Sequence changes in a minibinder against a C40 family peptidase from Priestia megaterium

Target sequence: MDGIVGPATLNALNNASTSTTGSSTVNSSTQETASDIVAYSKKFIGVPYVLGGTSPSGFDCSGFIYYVFKNGGGVTVPRTVATLYQSGKSTSTPNVGDIVFFDITGGPSHAGIYIGNGQFIHAGSSTGVTIASLSNSYWALRYLGSKSVL

Starting binder, 94 residues: MFRTELLTKRGRRLRVRAELERIGREYRFVLRSRDLRELGVSPIRVVVSTSVSVREAWNRIVREVRRGLAKVGVVPEKLDSVFTYIEFRLRELQ

The target site is made largely of loops, which carry Y49, V50, L51, D60, I104, T105, S125 and S126, and it also includes a helix bearing Y138 and W139. The binder meets it mainly through helix 2 (R55, W58, R66) and helix 3 (P76 to F88). All structures and outcomes here are computed by a structure prediction model rather than measured, and real binding may differ. Each trial changes the binder and is compared with the incumbent, the best design so far, from which it is made.

(1) If R66->I is made, binding is predicted to be far poorer. In the incumbent, R66 of helix 2 lies against target S126 and hydrogen-bonds to its backbone. The variant cannot be placed reliably on the target and is dropped. A branched hydrophobic residue may be a poor substitute for a long, positively charged one beside this polar loop.

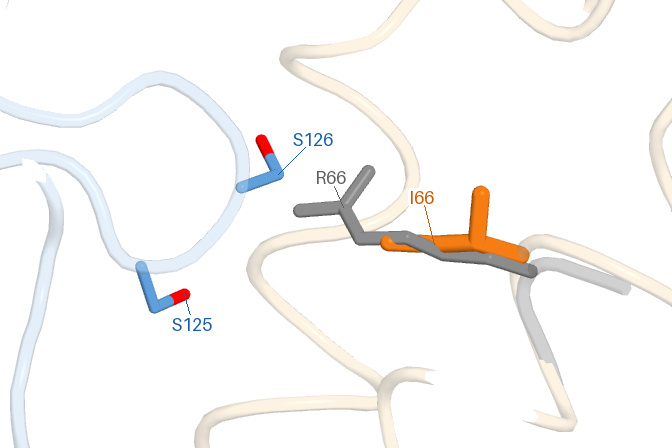
R66->I beside target S125 and S126, with the old side chain in gray, the new one in orange and target residues in blue. These views use one predicted model apiece and draw its polar contacts as dashes; some don't hold up in repeat predictions, and the text doesn't count them.

(2) Predicted binding with L7->R + E87->P worsens sharply, and the incumbent stays. Binder L7, in strand 1, has no consistent target contact, while E87 in helix 3 hydrogen-bonds to target Y49 and rests on L51. No dependable complex emerges. Proline could distort the helix and arginine could disturb the fold, but their effects cannot be separated.

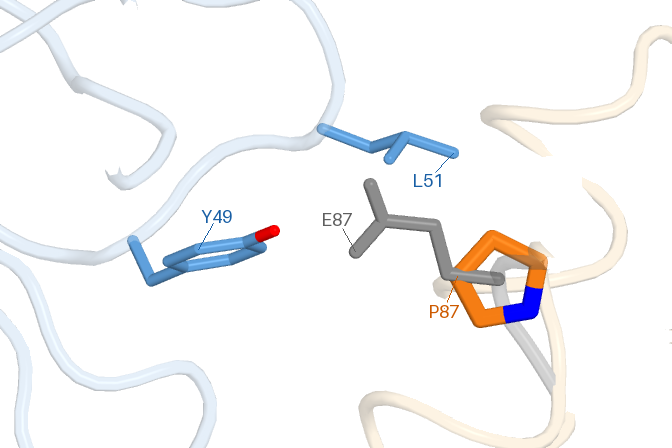
E87->P with target Y49 and L51.

(3) The sequence containing V54->I is predicted to bind more tightly and becomes the incumbent. Valine at this helix 2 position only grazes target L51, whereas isoleucine, one carbon larger, packs against it. Binder R91 also gains a salt bridge to target D60. Fuller hydrophobic contact and the new charge pair plausibly share in the gain.

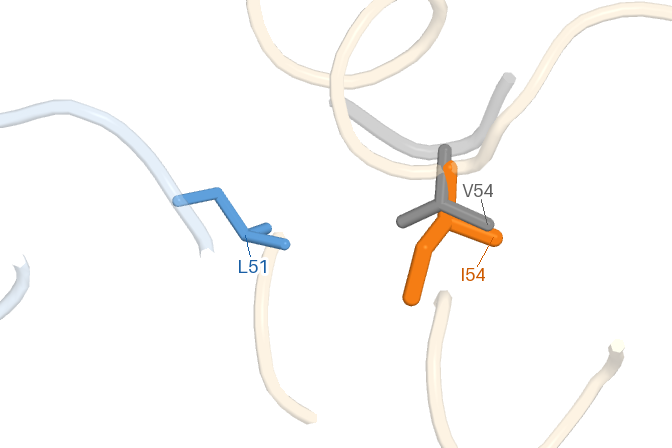
V54->I with target L51.

(4) T4->N is annotated as strongly affinity-reducing in the prediction and is not kept. T4, in binder strand 1, only brushes target R142, yet the variant has no reliable bound position. So light a contact does not explain the loss.

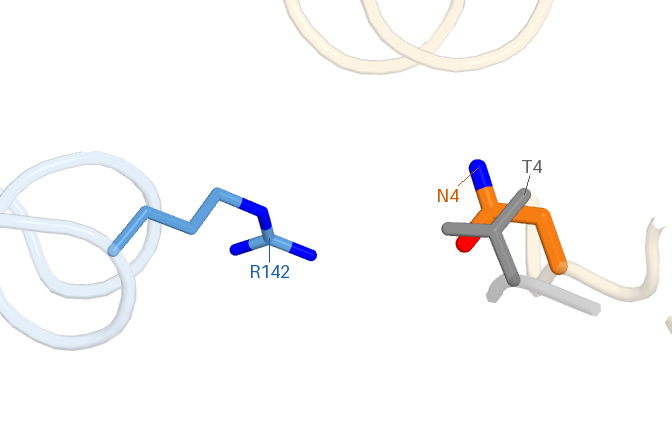
T4->N with target R142.

(5) If F88->D is made, modelled binding is likely to be poorer, so the incumbent stands. The phenylalanine in helix 3 rests on target S109, while aspartate hydrogen-bonds to target T105 instead. The new polar bond apparently does not make up for removing a large nonpolar ring.

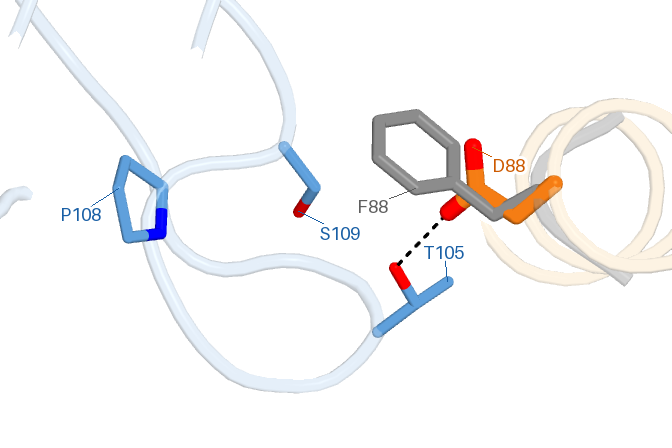
F88->D with target T105, P108 and S109.

(6) Computed binding with W58->G worsens greatly, and the change is dropped. W58 in helix 2 covers target Y49 and L51, and with glycine no credible complex is found. Glycine leaves no side chain to cover this hydrophobic patch and may also destabilize the helix.

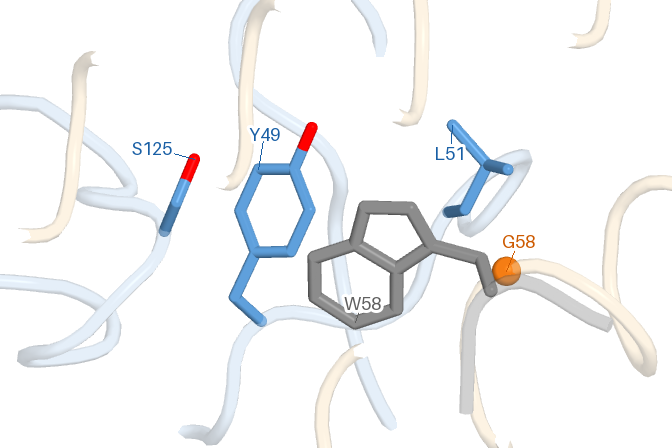
W58->G with target Y49, L51 and S125.

(7) The sequence containing E87->Q is expected to bind far more loosely, and glutamate is retained. Glutamine keeps both the hydrogen bond to target Y49 and the packing against L51, and it removes a negative charge close to target D60. That would ordinarily look favorable, so the contacts do not account for the result.

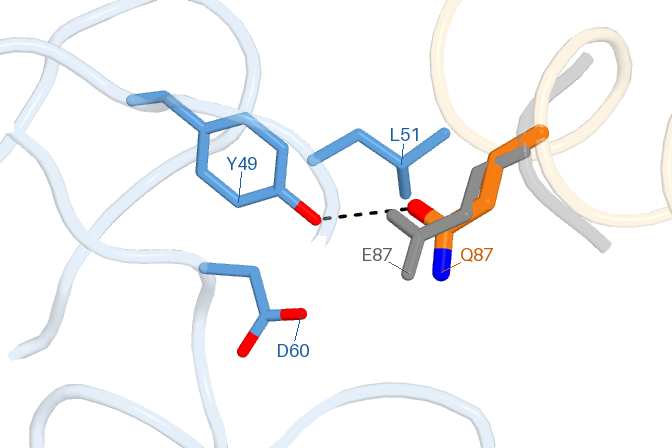
E87->Q with target Y49, L51 and D60.

(8) For T84->E, the computed annotation is strongly affinity-reducing, and the incumbent stays. T84 in helix 3 sits against target I104 and T105, while glutamate keeps only I104. Elsewhere, binder F2 loses its packing on target T105, binder S81 a hydrogen bond to target Y138, and binder F88 its contact with target S109. The longer, charged side chain probably fits badly and unsettles its neighbors.

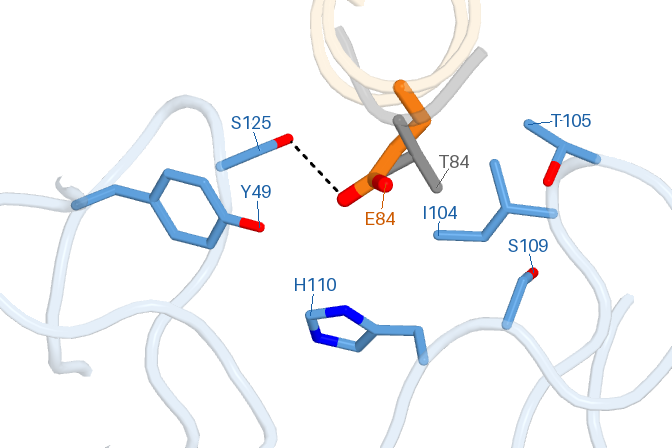
T84->E among target residues including I104, T105, S109 and H110.

(9) If D80->H + E87->L is made, binding is predicted to be much poorer, and neither change is kept. D80 in helix 3 hydrogen-bonds to target S125 and S126 and lies against Y138. Leucine at binder position 87 cannot supply glutamate's hydrogen bond to target Y49. The variant has no trustworthy placement, and either change or both could be responsible.

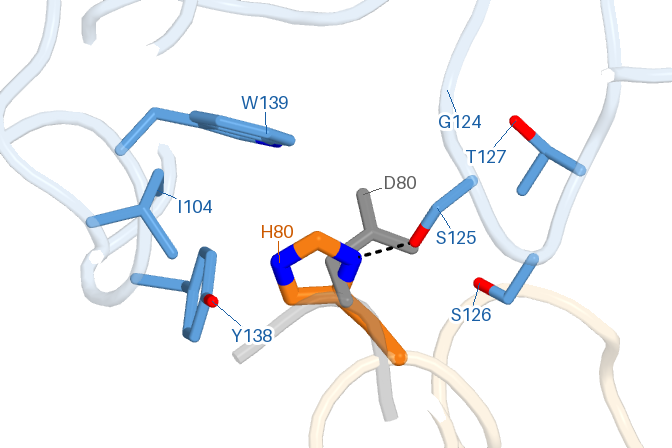
D80->H among target residues including S125, S126, Y138 and W139.

(10) Modelled binding with D80->R + Y85->W worsens steeply, leaving the incumbent in place. Binder D80 is closely bonded to target S125 and S126, whereas Y85, also in helix 3, only skims target T105. No reliable complex is obtained. Arginine's length and opposite charge may not suit the serine loop, but the bulkier tryptophan could also contribute.

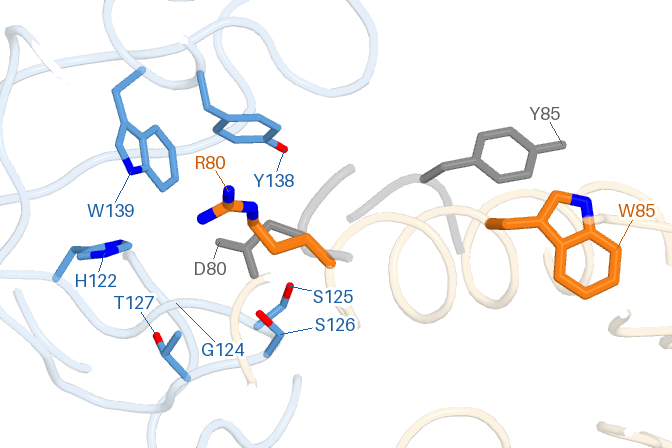
D80->R + Y85->W with target residues including S125, S126, Y138 and W139.

(11) The sequence containing F88->N is predicted to bind much more loosely and is set aside. Like aspartate, asparagine trades packing on target S109 for a hydrogen bond to target T105. Since the neutral residue also loses, removal of the ring is a likelier cause than added charge.

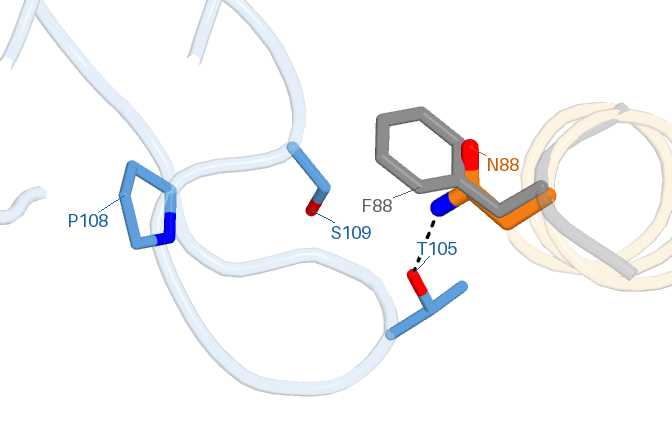
F88->N with target T105, P108 and S109.

(12) I61->M + P76->V is annotated as affinity-enhancing in the prediction, and both changes join V54->I in the incumbent. Position 61, in helix 2, makes no consistent target contact before or after. In helix 3, valine keeps proline's backbone hydrogen bond to target S126 and adds packing against that residue. This is the visible difference at the interface, but an effect of methionine within the binder cannot be excluded.

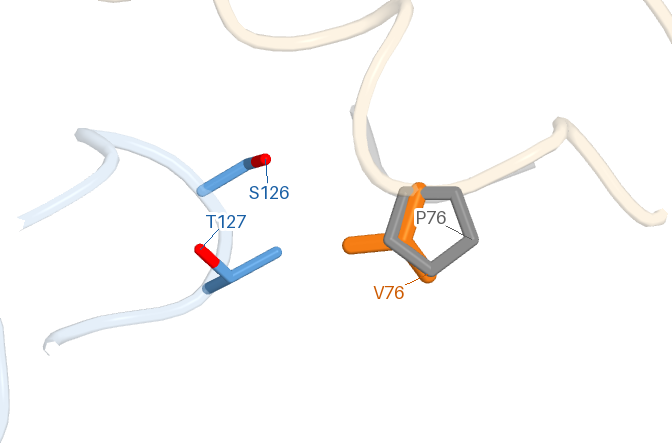
P76->V with target S126 and T127.

(13) If W58->Y is made, binding is expected to be comparable, and the incumbent keeps tryptophan. Tyrosine covers the same target residues, Y49 and L51, although binder E77 loses its hydrogen bond to target N136. A smaller aromatic side chain appears sufficient for this patch.

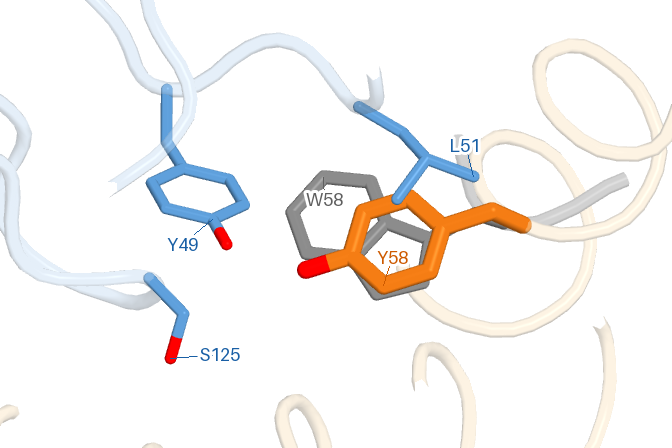
W58->Y with target Y49, L51 and S125.

(14) Predicted binding with K78->W improves greatly, and the change enters the incumbent. Both residues lie against target Y138 from helix 3, but tryptophan offers it a broad aromatic face. Nearby binder residues gain packing too: V76 on target T127, E77 on target Y138 and D80 on target W139. The ring probably helps seat this end of the helix more closely.

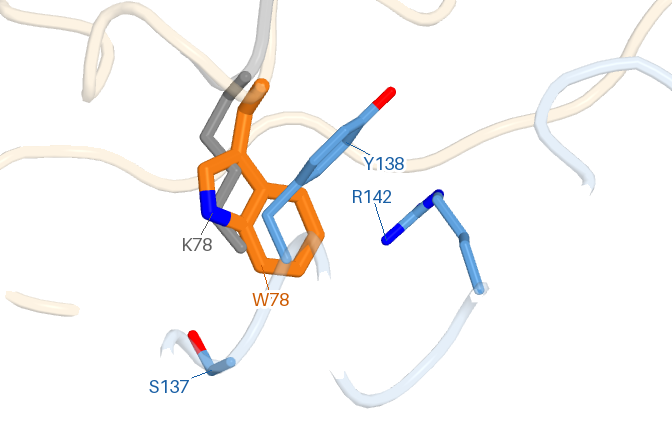
K78->W with target S137, Y138 and R142.

(15) The sequence containing R66->K is modelled to bind about as tightly, and arginine stays. Lysine makes no lasting target contact, so arginine's hydrogen bond and packing with target S126 seem dispensable in this incumbent. Taken with trial 1, this suggests that a long, positively charged side chain matters more than the contact itself.

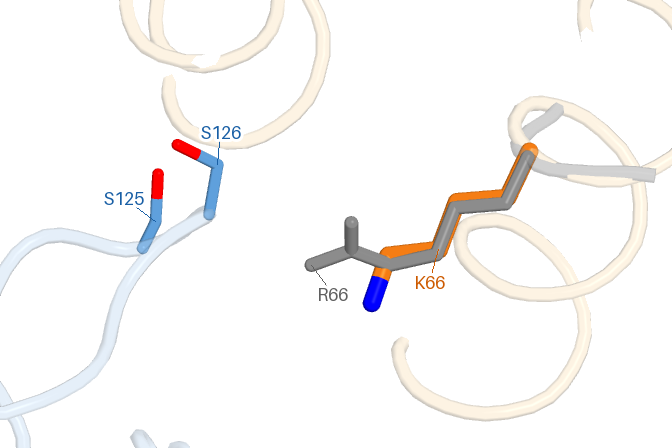
R66->K with target S125 and S126.

(16) For W58->F + T84->G, the computed annotation is roughly affinity-neutral, and the pair is not adopted. Phenylalanine still covers target Y49 and L51. Glycine gives up threonine's packing on target I104 and T105, and only grazes T105 and S125. Binder F2 and F88 lose their contacts with target T105 and S109, respectively, at no evident net cost.

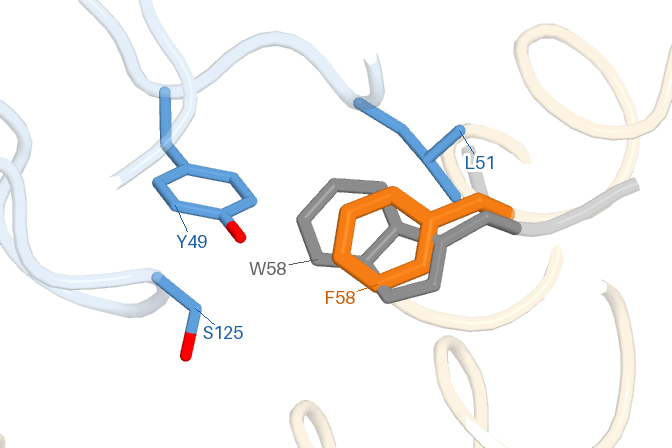
W58->F with target Y49, L51 and S125.

(17) If T84->G is made alone, predicted binding is comparable, and the incumbent is unchanged. Glycine again just brushes target T105 and S125. Binder F88 loses its packing on target S109, while binder W58 gains packing on target S125. Position 84 thus seems to tolerate losing its side chain much better than gaining a long, acidic one.

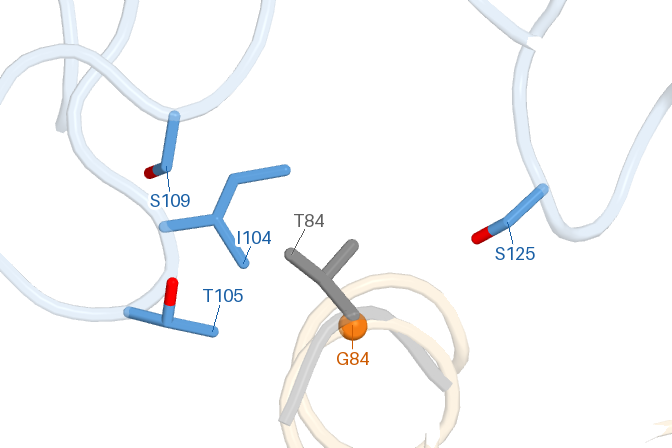
T84->G with target I104, T105, S109 and S125.

The best design overall is the incumbent from trial 14, carrying V54->I + I61->M + P76->V + K78->W. It is predicted to bind far better than the starting design, and its interface is modelled with confidence.

Final binder: MFRTELLTKRGRRLRVRAELERIGREYRFVLRSRDLRELGVSPIRVVVSTSVSIREAWNRMVREVRRGLAKVGVVVEWLDSVFTYIEFRLRELQ

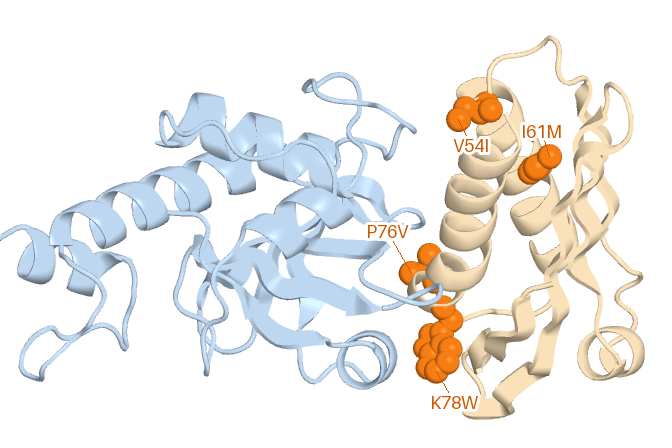
The whole final complex, with the target in pale blue, the binder in pale orange and the side chains that differ from the start as orange spheres.

The predictions favor a binder that covers two hydrophobic features of this target. Target Y49 and L51 are served by isoleucine at binder position 54 and an aromatic residue at 58, where tryptophan and tyrosine are comparable and phenylalanine holds alongside T84->G. Target Y138 is served far better by tryptophan than by lysine at binder position 78. The target's S125 and S126 loop is met by hydrogen bonds from binder D80 and packing from V76 and F83. D80 looks worth keeping, although it is replaced only in paired changes, and V76 is shown to help only together with M61.

The predictions also favor keeping binder E87 against target Y49, despite the like charge of target D60, which pairs with binder R91. Elsewhere on the binder they favor threonine at 4, arginine or lysine at 66, a small residue at 84 and phenylalanine at 88, whose value seems to go beyond its contact with target S109. The changes to avoid are glycine at 58, isoleucine at 66, glutamate at 84, small polar residues at 88, and the seemingly mild T4->N and E87->Q.